# Side-chain swaps in a minibinder against the Synaptotagmin-12 C2 domain

The target was a C2 domain of mouse Synaptotagmin-12.

Target sequence: TLGQVEVSMDYDGASHTLHVAVLQGKDLLEREEATFESCFMRVSLLPDEQIVGISRIQRNAYSIFFDEKFSVPLDPTALEEKSLRFSVFGIDEDERNVSTGVVELKLSVLDLPLQPFSGWL

Starting minibinder: MPEYYMKIVSVEPEGDELRIRVRIRRVDDPDKDGWYPYEVRIPASGDYRADAVARLARETNAGKATLLN

Structure prediction before any mutation:
Amino acid sequence: TLGQVEVSMDYDGASHTLHVAVLQGKDLLEREEATFESCFMRVSLLPDEQIVGISRIQRNAYSIFFDEKFSVPLDPTALEEKSLRFSVFGIDEDERNVSTGVVELKLSVLDLPLQPFSGWL
Amino acid sequence: MPEYYMKIVSVEPEGDELRIRVRIRRVDDPDKDGWYPYEVRIPASGDYRADAVARLARETNAGKATLLN
Repeated sequence: TLGQVEVSMDYDGASHTLHVAVLQGKDLLEREEATFESCFMRVSLLPDEQIVGISRIQRNAYSIFFDEKFSVPLDPTALEEKSLRFSVFGIDEDERNVSTGVVELKLSVLDLPLQPFSGWL
Repeated sequence: MPEYYMKIVSVEPEGDELRIRVRIRRVDDPDKDGWYPYEVRIPASGDYRADAVARLARETNAGKATLLN
């Protein structure tokens, strides 16, 4: 289970652009009694599997401040059909990316044209 | 949009494609040792390096990708 990740999202109807911020995370570096020294996040659009952004690497903290902002073009009709996937990866001693958590969020449940979203997932 | 440095690790032909394993790092990452693996597949061609850069940039929604090797 993914720890907690604070995100925000805003849809700009004038430019047809989805803005996604990944602000901070808590308890992201543990998996089944393993602890990773560092992690990063990947944000993707589904079902496309299109990467929206990949974060900088963050190290060694109970609370992690990603402070990432991504933008991706998105037609307004896609808000009814697509989801965002937020994936956390730990980096092990062999520099392999190990998935430590995933959460998916359907864009249709957020009313983004009317108001931005901010919250913990 | 993020910008990346990339390094090609290996190039392997597979059918009509090249399987290109890379390591990538955000240009603005203060952790200069933080590289992670990625893979692109492109049609086989003579000058595959520019094609790999373009494919990686598109797949990662990048503003720019710069090949270091």

All structures and outcomes here were predicted by computer, and none was measured in the lab.

## 1. R26E and Y36L

With R26E and Y36L, the design came out behind the start in the prediction. Binder R26, on strand 2, had formed a salt bridge with target E68 and a hydrogen bond to the target backbone at I54. Binder Y36, on strand 3, had rested against target F40 and I54. The variant could not be placed reliably, so neither swap could be singled out. The start remained the incumbent, the best design so far.

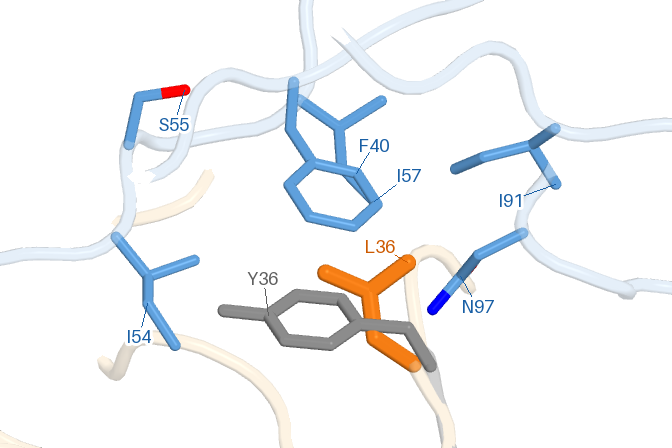
Y36L laid onto the earlier pose, with the old side chain gray, the new one orange, and target residues including F40 and I54 blue. Only one of the repeated predictions is pictured each time, with dashes for its possible hydrogen bonds; a bond that most other predictions lack is treated as absent in the text.

## 2. N61Q

The lone swap N61Q was expected to give a weaker binder. From a binder loop, N61 had hydrogen-bonded to the target backbone at V52 and S71. Glutamine carries the same amide one carbon farther out. No dependable binding position emerged, suggesting that these bonds needed asparagine's shorter reach.

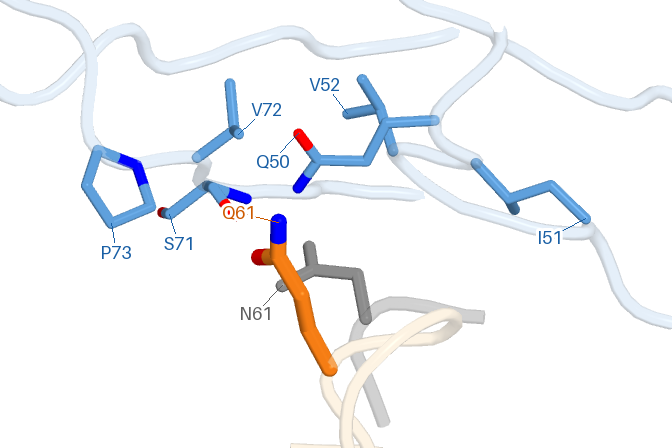
N61Q beside target I51, V52, S71 and V72.

## 3. R26Y, Y38L and R58A

Combining R26Y, Y38L and R58A put the design behind in the prediction. Tyrosine removed the charge that had paired with target E68, and leucine replaced a strand 3 ring lying against target I51. Binder R58, in the helix, had bonded to target Q50 through its backbone, which alanine could in principle also do. The modelled complex was too uncertain to show which swap mattered.

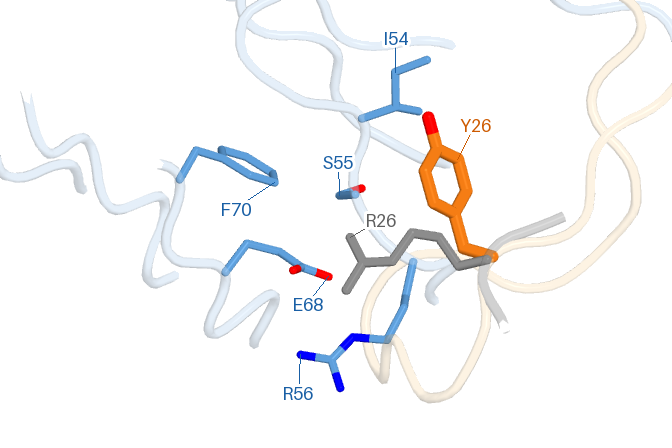
R26Y laid onto the earlier pose, near target I54, R56 and E68.

## 4. Y36I and R58Q

The design with Y36I and R58Q came out far ahead in the prediction and became the incumbent. Binder I36 still met target F40, though no longer I54, and binder Q58 kept the backbone bond to target Q50. The backbone of binder P37 gained a hydrogen bond to target N97. Isoleucine favors strands and may have seated strand 3 better, but neither swap was tested alone.

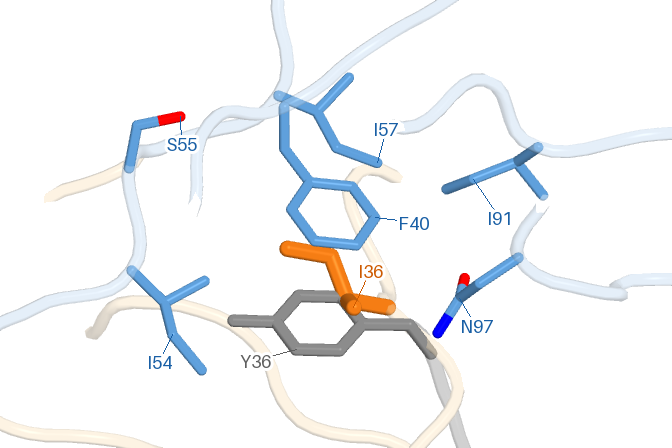
Y36I among target F40, I54, I57 and N97.

## 5. I24L, D28E and E59D

Together, I24L, D28E and E59D were expected to make a much weaker binder. Position 24, on binder strand 2, lost its faint contact with target I54, and loop position 28 lost its salt bridge to target R56. In the binder's helix, positions 58 and 59 both lost backbone bonds to target Q50. Every swap preserved charge, so side-chain length and shape were the likely causes.

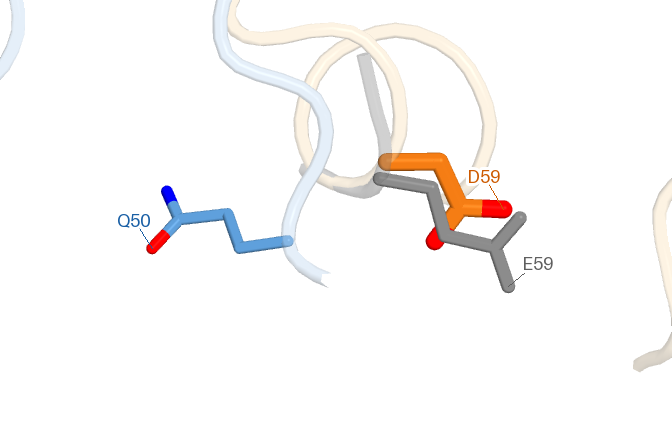
E59D next to target Q50.

## 6. V9K

V9K moved the design ahead in the prediction and was carried forward. On binder strand 1, valine had made no lasting contact with the target, whereas lysine formed a salt bridge with target E95. A long, positive side chain reaching an acidic neighbor plausibly explained the gain, and no other swap shared the credit.

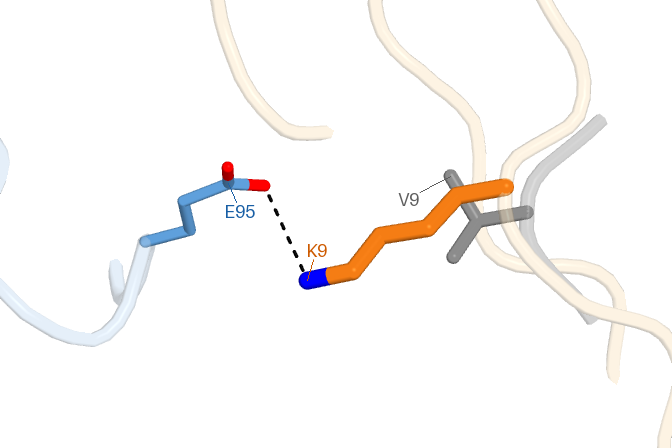
V9K with target E95.

## 7. D31N, R55E and L68V

The prediction placed D31N, R55E and L68V behind the incumbent. Binder loop residue D31 had leaned on target I57 and paired with target R59; neutral asparagine lost that salt bridge and only grazed I57. Binder positions 55, in the helix, and 68, in a loop, had no stable target contact before or after. The lost bridge was the simplest explanation, though indirect effects remained possible.

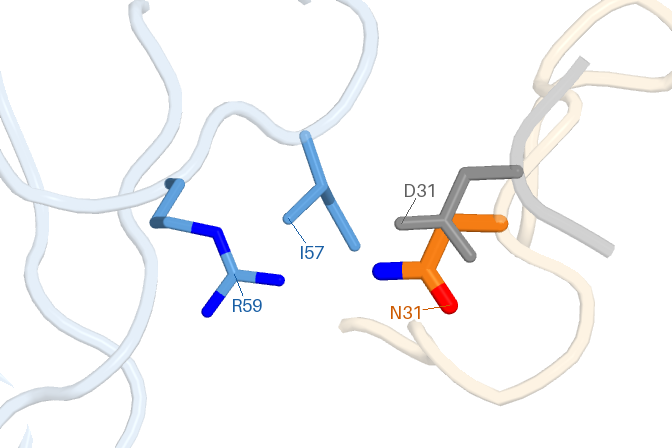
D31N near target I57 and R59.

## 8. P2I, R26K and Y38F

A stronger binder was expected from P2I, R26K and Y38F, and all three entered the incumbent. Each position kept its partners: binder I2, on strand 1, met target F70; binder K26 met target I54, R56 and E68; and binder F38 met target I51 and I54. Elsewhere, binder K9 added packing against target E95, while the helix lost its backbone bonds to target Q50. These contacts did not clearly explain the gain.

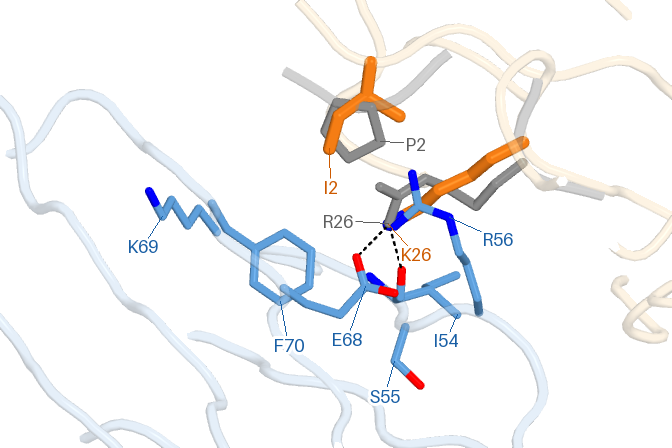
R26K and P2I with target I54, R56, E68 and F70.

## 9. D29L and W35V

The loop swaps D29L and W35V left the design far behind in the prediction. Binder D29 had lain against target R56, and binder W35 had brushed target I57 and I91. No trustworthy complex emerged. Leucine may have suited the arginine poorly, or the bulky tryptophan may have supported the binder's own loop.

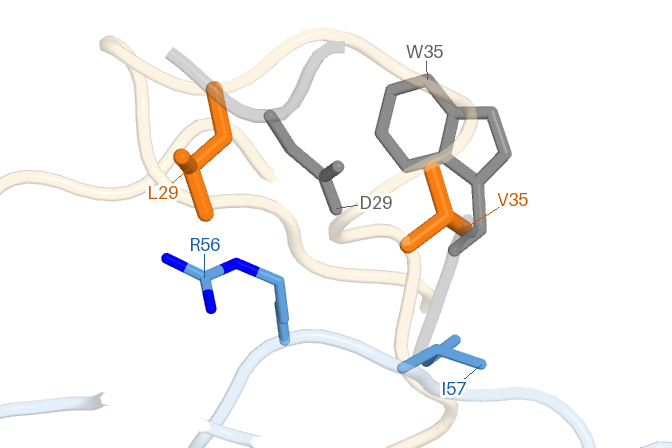
D29L and W35V near target R56 and I57.

## 10. K26D

K26D came out about level in the prediction, so the incumbent kept lysine. Binder K26 had bonded to target E68 and the I54 backbone, but sat near the like charge of target R56. Aspartate gave up those bonds and formed a salt bridge with R56 instead. Binder D28 lost its own bridge to that arginine, and binder I2 left target F70. Gains and losses apparently cancelled, so either charge could serve here.

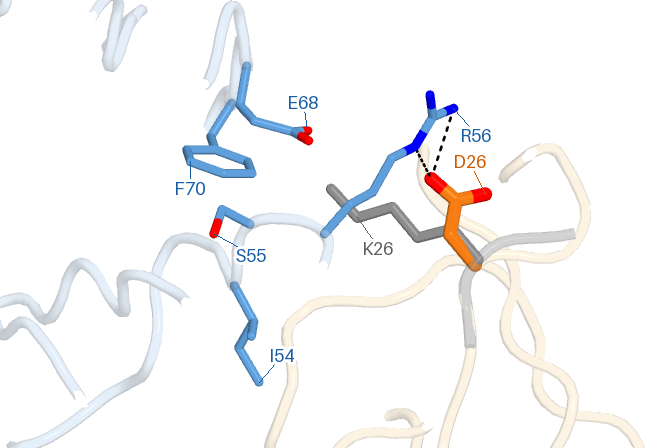
K26D among target I54, R56, E68 and F70.

## 11. D28G and I36V

D28G with I36V was expected to bind much more weakly. Glycine removed the binder loop's salt bridge to target R56, while binder V36 retained target F40 and I57. Binder P30 and D33 picked up contacts with target R56, D33 also made a backbone bond with target I57, and binder I2 lost target F70. This suggested a loop rearranged by flexible glycine, although valine's part was not isolated.

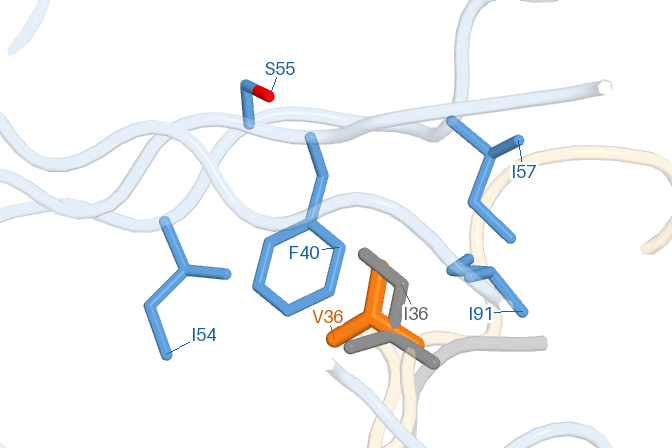
I36V beside target F40, I54 and I57.

## 12. F38P and N61I

The design carrying F38P and N61I fell far behind in the prediction and had no reliable placement. Binder F38 had covered target I51 and I54; proline lacks that aromatic ring and tends to disrupt strands. Isoleucine's side chain cannot make the hydrogen bonds that binder N61 had made to target V52 and S71. Either loss could have been costly.

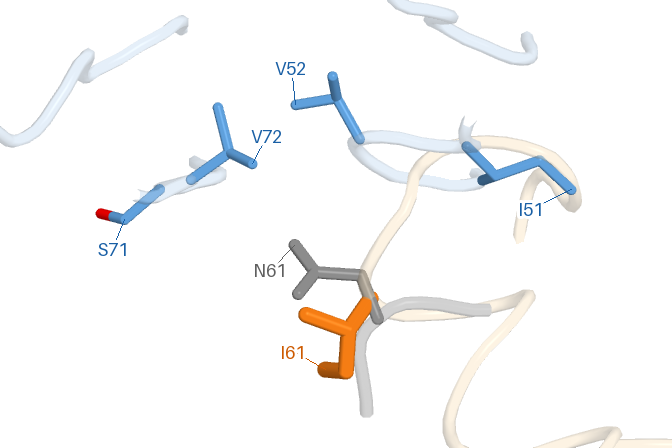
N61I laid onto the earlier pose, near target V52 and S71.

## 13. K9S, K26E and D31N

A much weaker binder was expected from K9S, K26E and D31N. Binder positions 9 and 31 lost their salt bridges to target E95 and R59, respectively, and binder D28 lost its bridge to target R56. Unlike aspartate in design 10, binder E26 formed no bridge with that arginine and sat near the like charge of target E68. The combined loss of charge pairs probably drove the result.

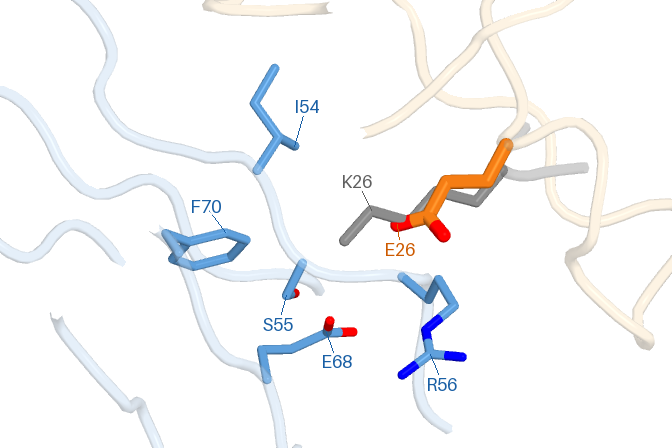
K26E with target I54, R56 and E68.

## 14. K26E, W35F and P37T

With K26E, W35F and P37T, the design came out far behind in the prediction. Binder P37, on strand 3, had nestled against target I91, E95 and N97, with a backbone bond to N97. Threonine may have loosened that geometry, while the other swaps shrank a loop ring and reversed the charge facing target E68. Without a credible modelled complex, these effects could not be separated.

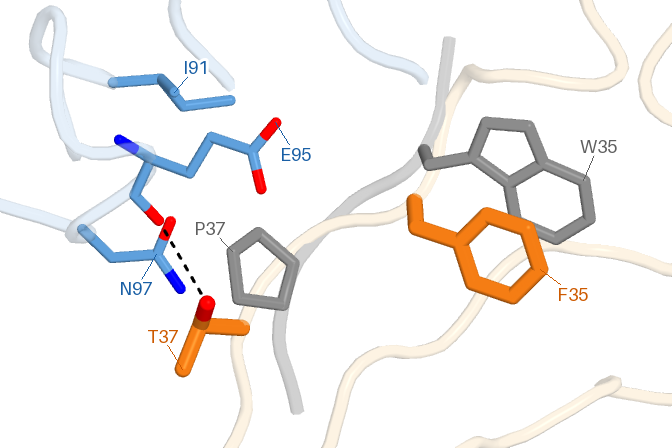
P37T and W35F near target I91, E95 and N97.

## 15. I36L, F38V and N61L

I36L, F38V and N61L were expected to weaken binding greatly. The first two reshaped the face of binder strand 3 that had covered target F40, I51, I54 and I57, and the third removed the amide bonded to the target backbone. The binder's position became uncertain, suggesting that hydrophobic character alone could not replace fit and hydrogen bonding.

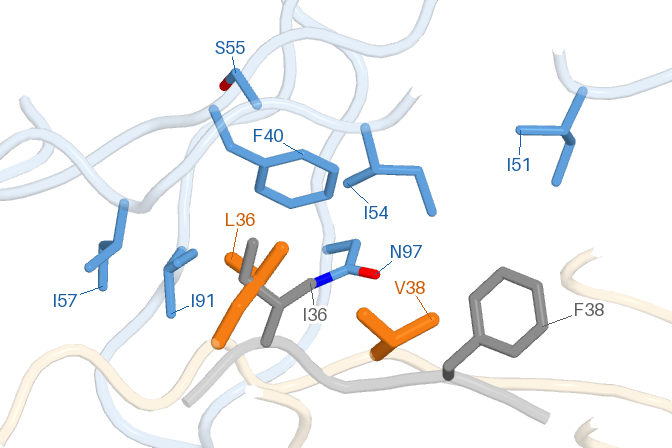
I36L and F38V with target F40, I51, I54 and I57.

## 16. I24M and G34I

The prediction put I24M with G34I far behind the incumbent. Binder I24 had only skimmed target I54, and binder loop residue G34 had lightly touched target I57 and R59. Such faint contacts explained little, and the variant found no convincing placement. Isoleucine may have strained a loop shape that glycine allowed.

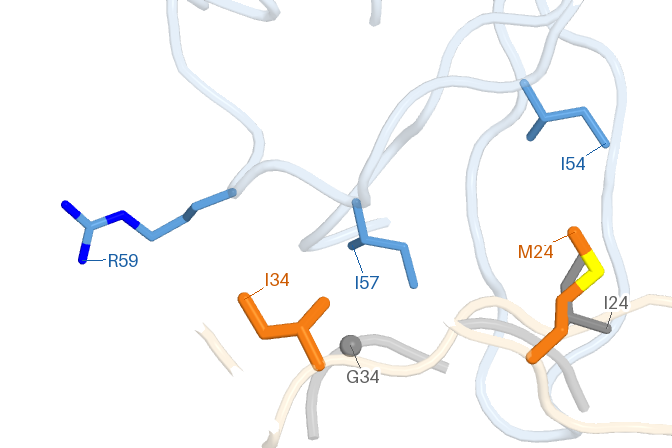
G34I and I24M near target I54, I57 and R59.

## What this target wants from a binder

Design 8 was the best overall and came out far ahead of the start in the prediction. It carried P2I, V9K, R26K, Y36I, Y38F and R58Q, and its interface was modelled with confidence.

Final sequence: MIEYYMKIKSVEPEGDELRIRVRIRKVDDPDKDGWIPFEVRIPASGDYRADAVARLAQETNAGKATLLN

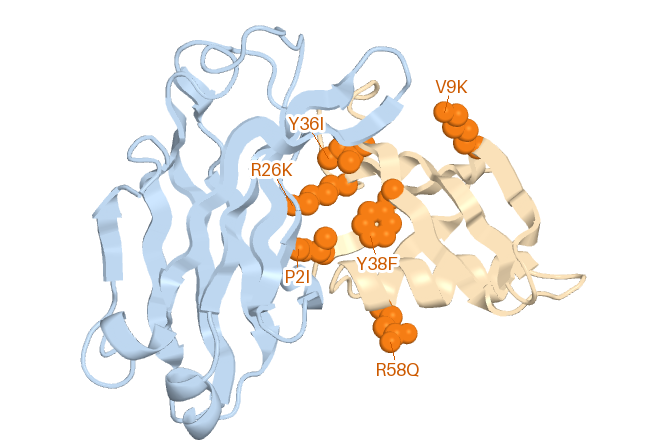
The final complex, with the target pale blue, the binder pale orange, and side chains that differ from the start as orange spheres.

The predictions favored a closely fitted hydrophobic strand 3: binder I36 against target F40 and I57, binder P37 against target I91 and N97, and an aromatic ring at binder position 38 over target I51 and I54. Binder I2 and T60 added packing on target F70 and I54, respectively, while the short amide of binder N61 bonded to the target backbone.

Around this patch, they favored complementary charges: binder K9 and R23 with target E95, binder D28 with target R56, and binder D31 with target R59. Binder position 26, between target R56 and E68, accepted arginine, lysine or aspartate.

The predictions argued against lengthening binder N61 to glutamine. Designs that made that position hydrophobic, replaced binder D28 or D31, put glutamate at 26, removed the aromatic ring at 38, or altered binder I24, G34, W35 or P37 also fell behind, though those swaps always came with others and cannot be blamed individually.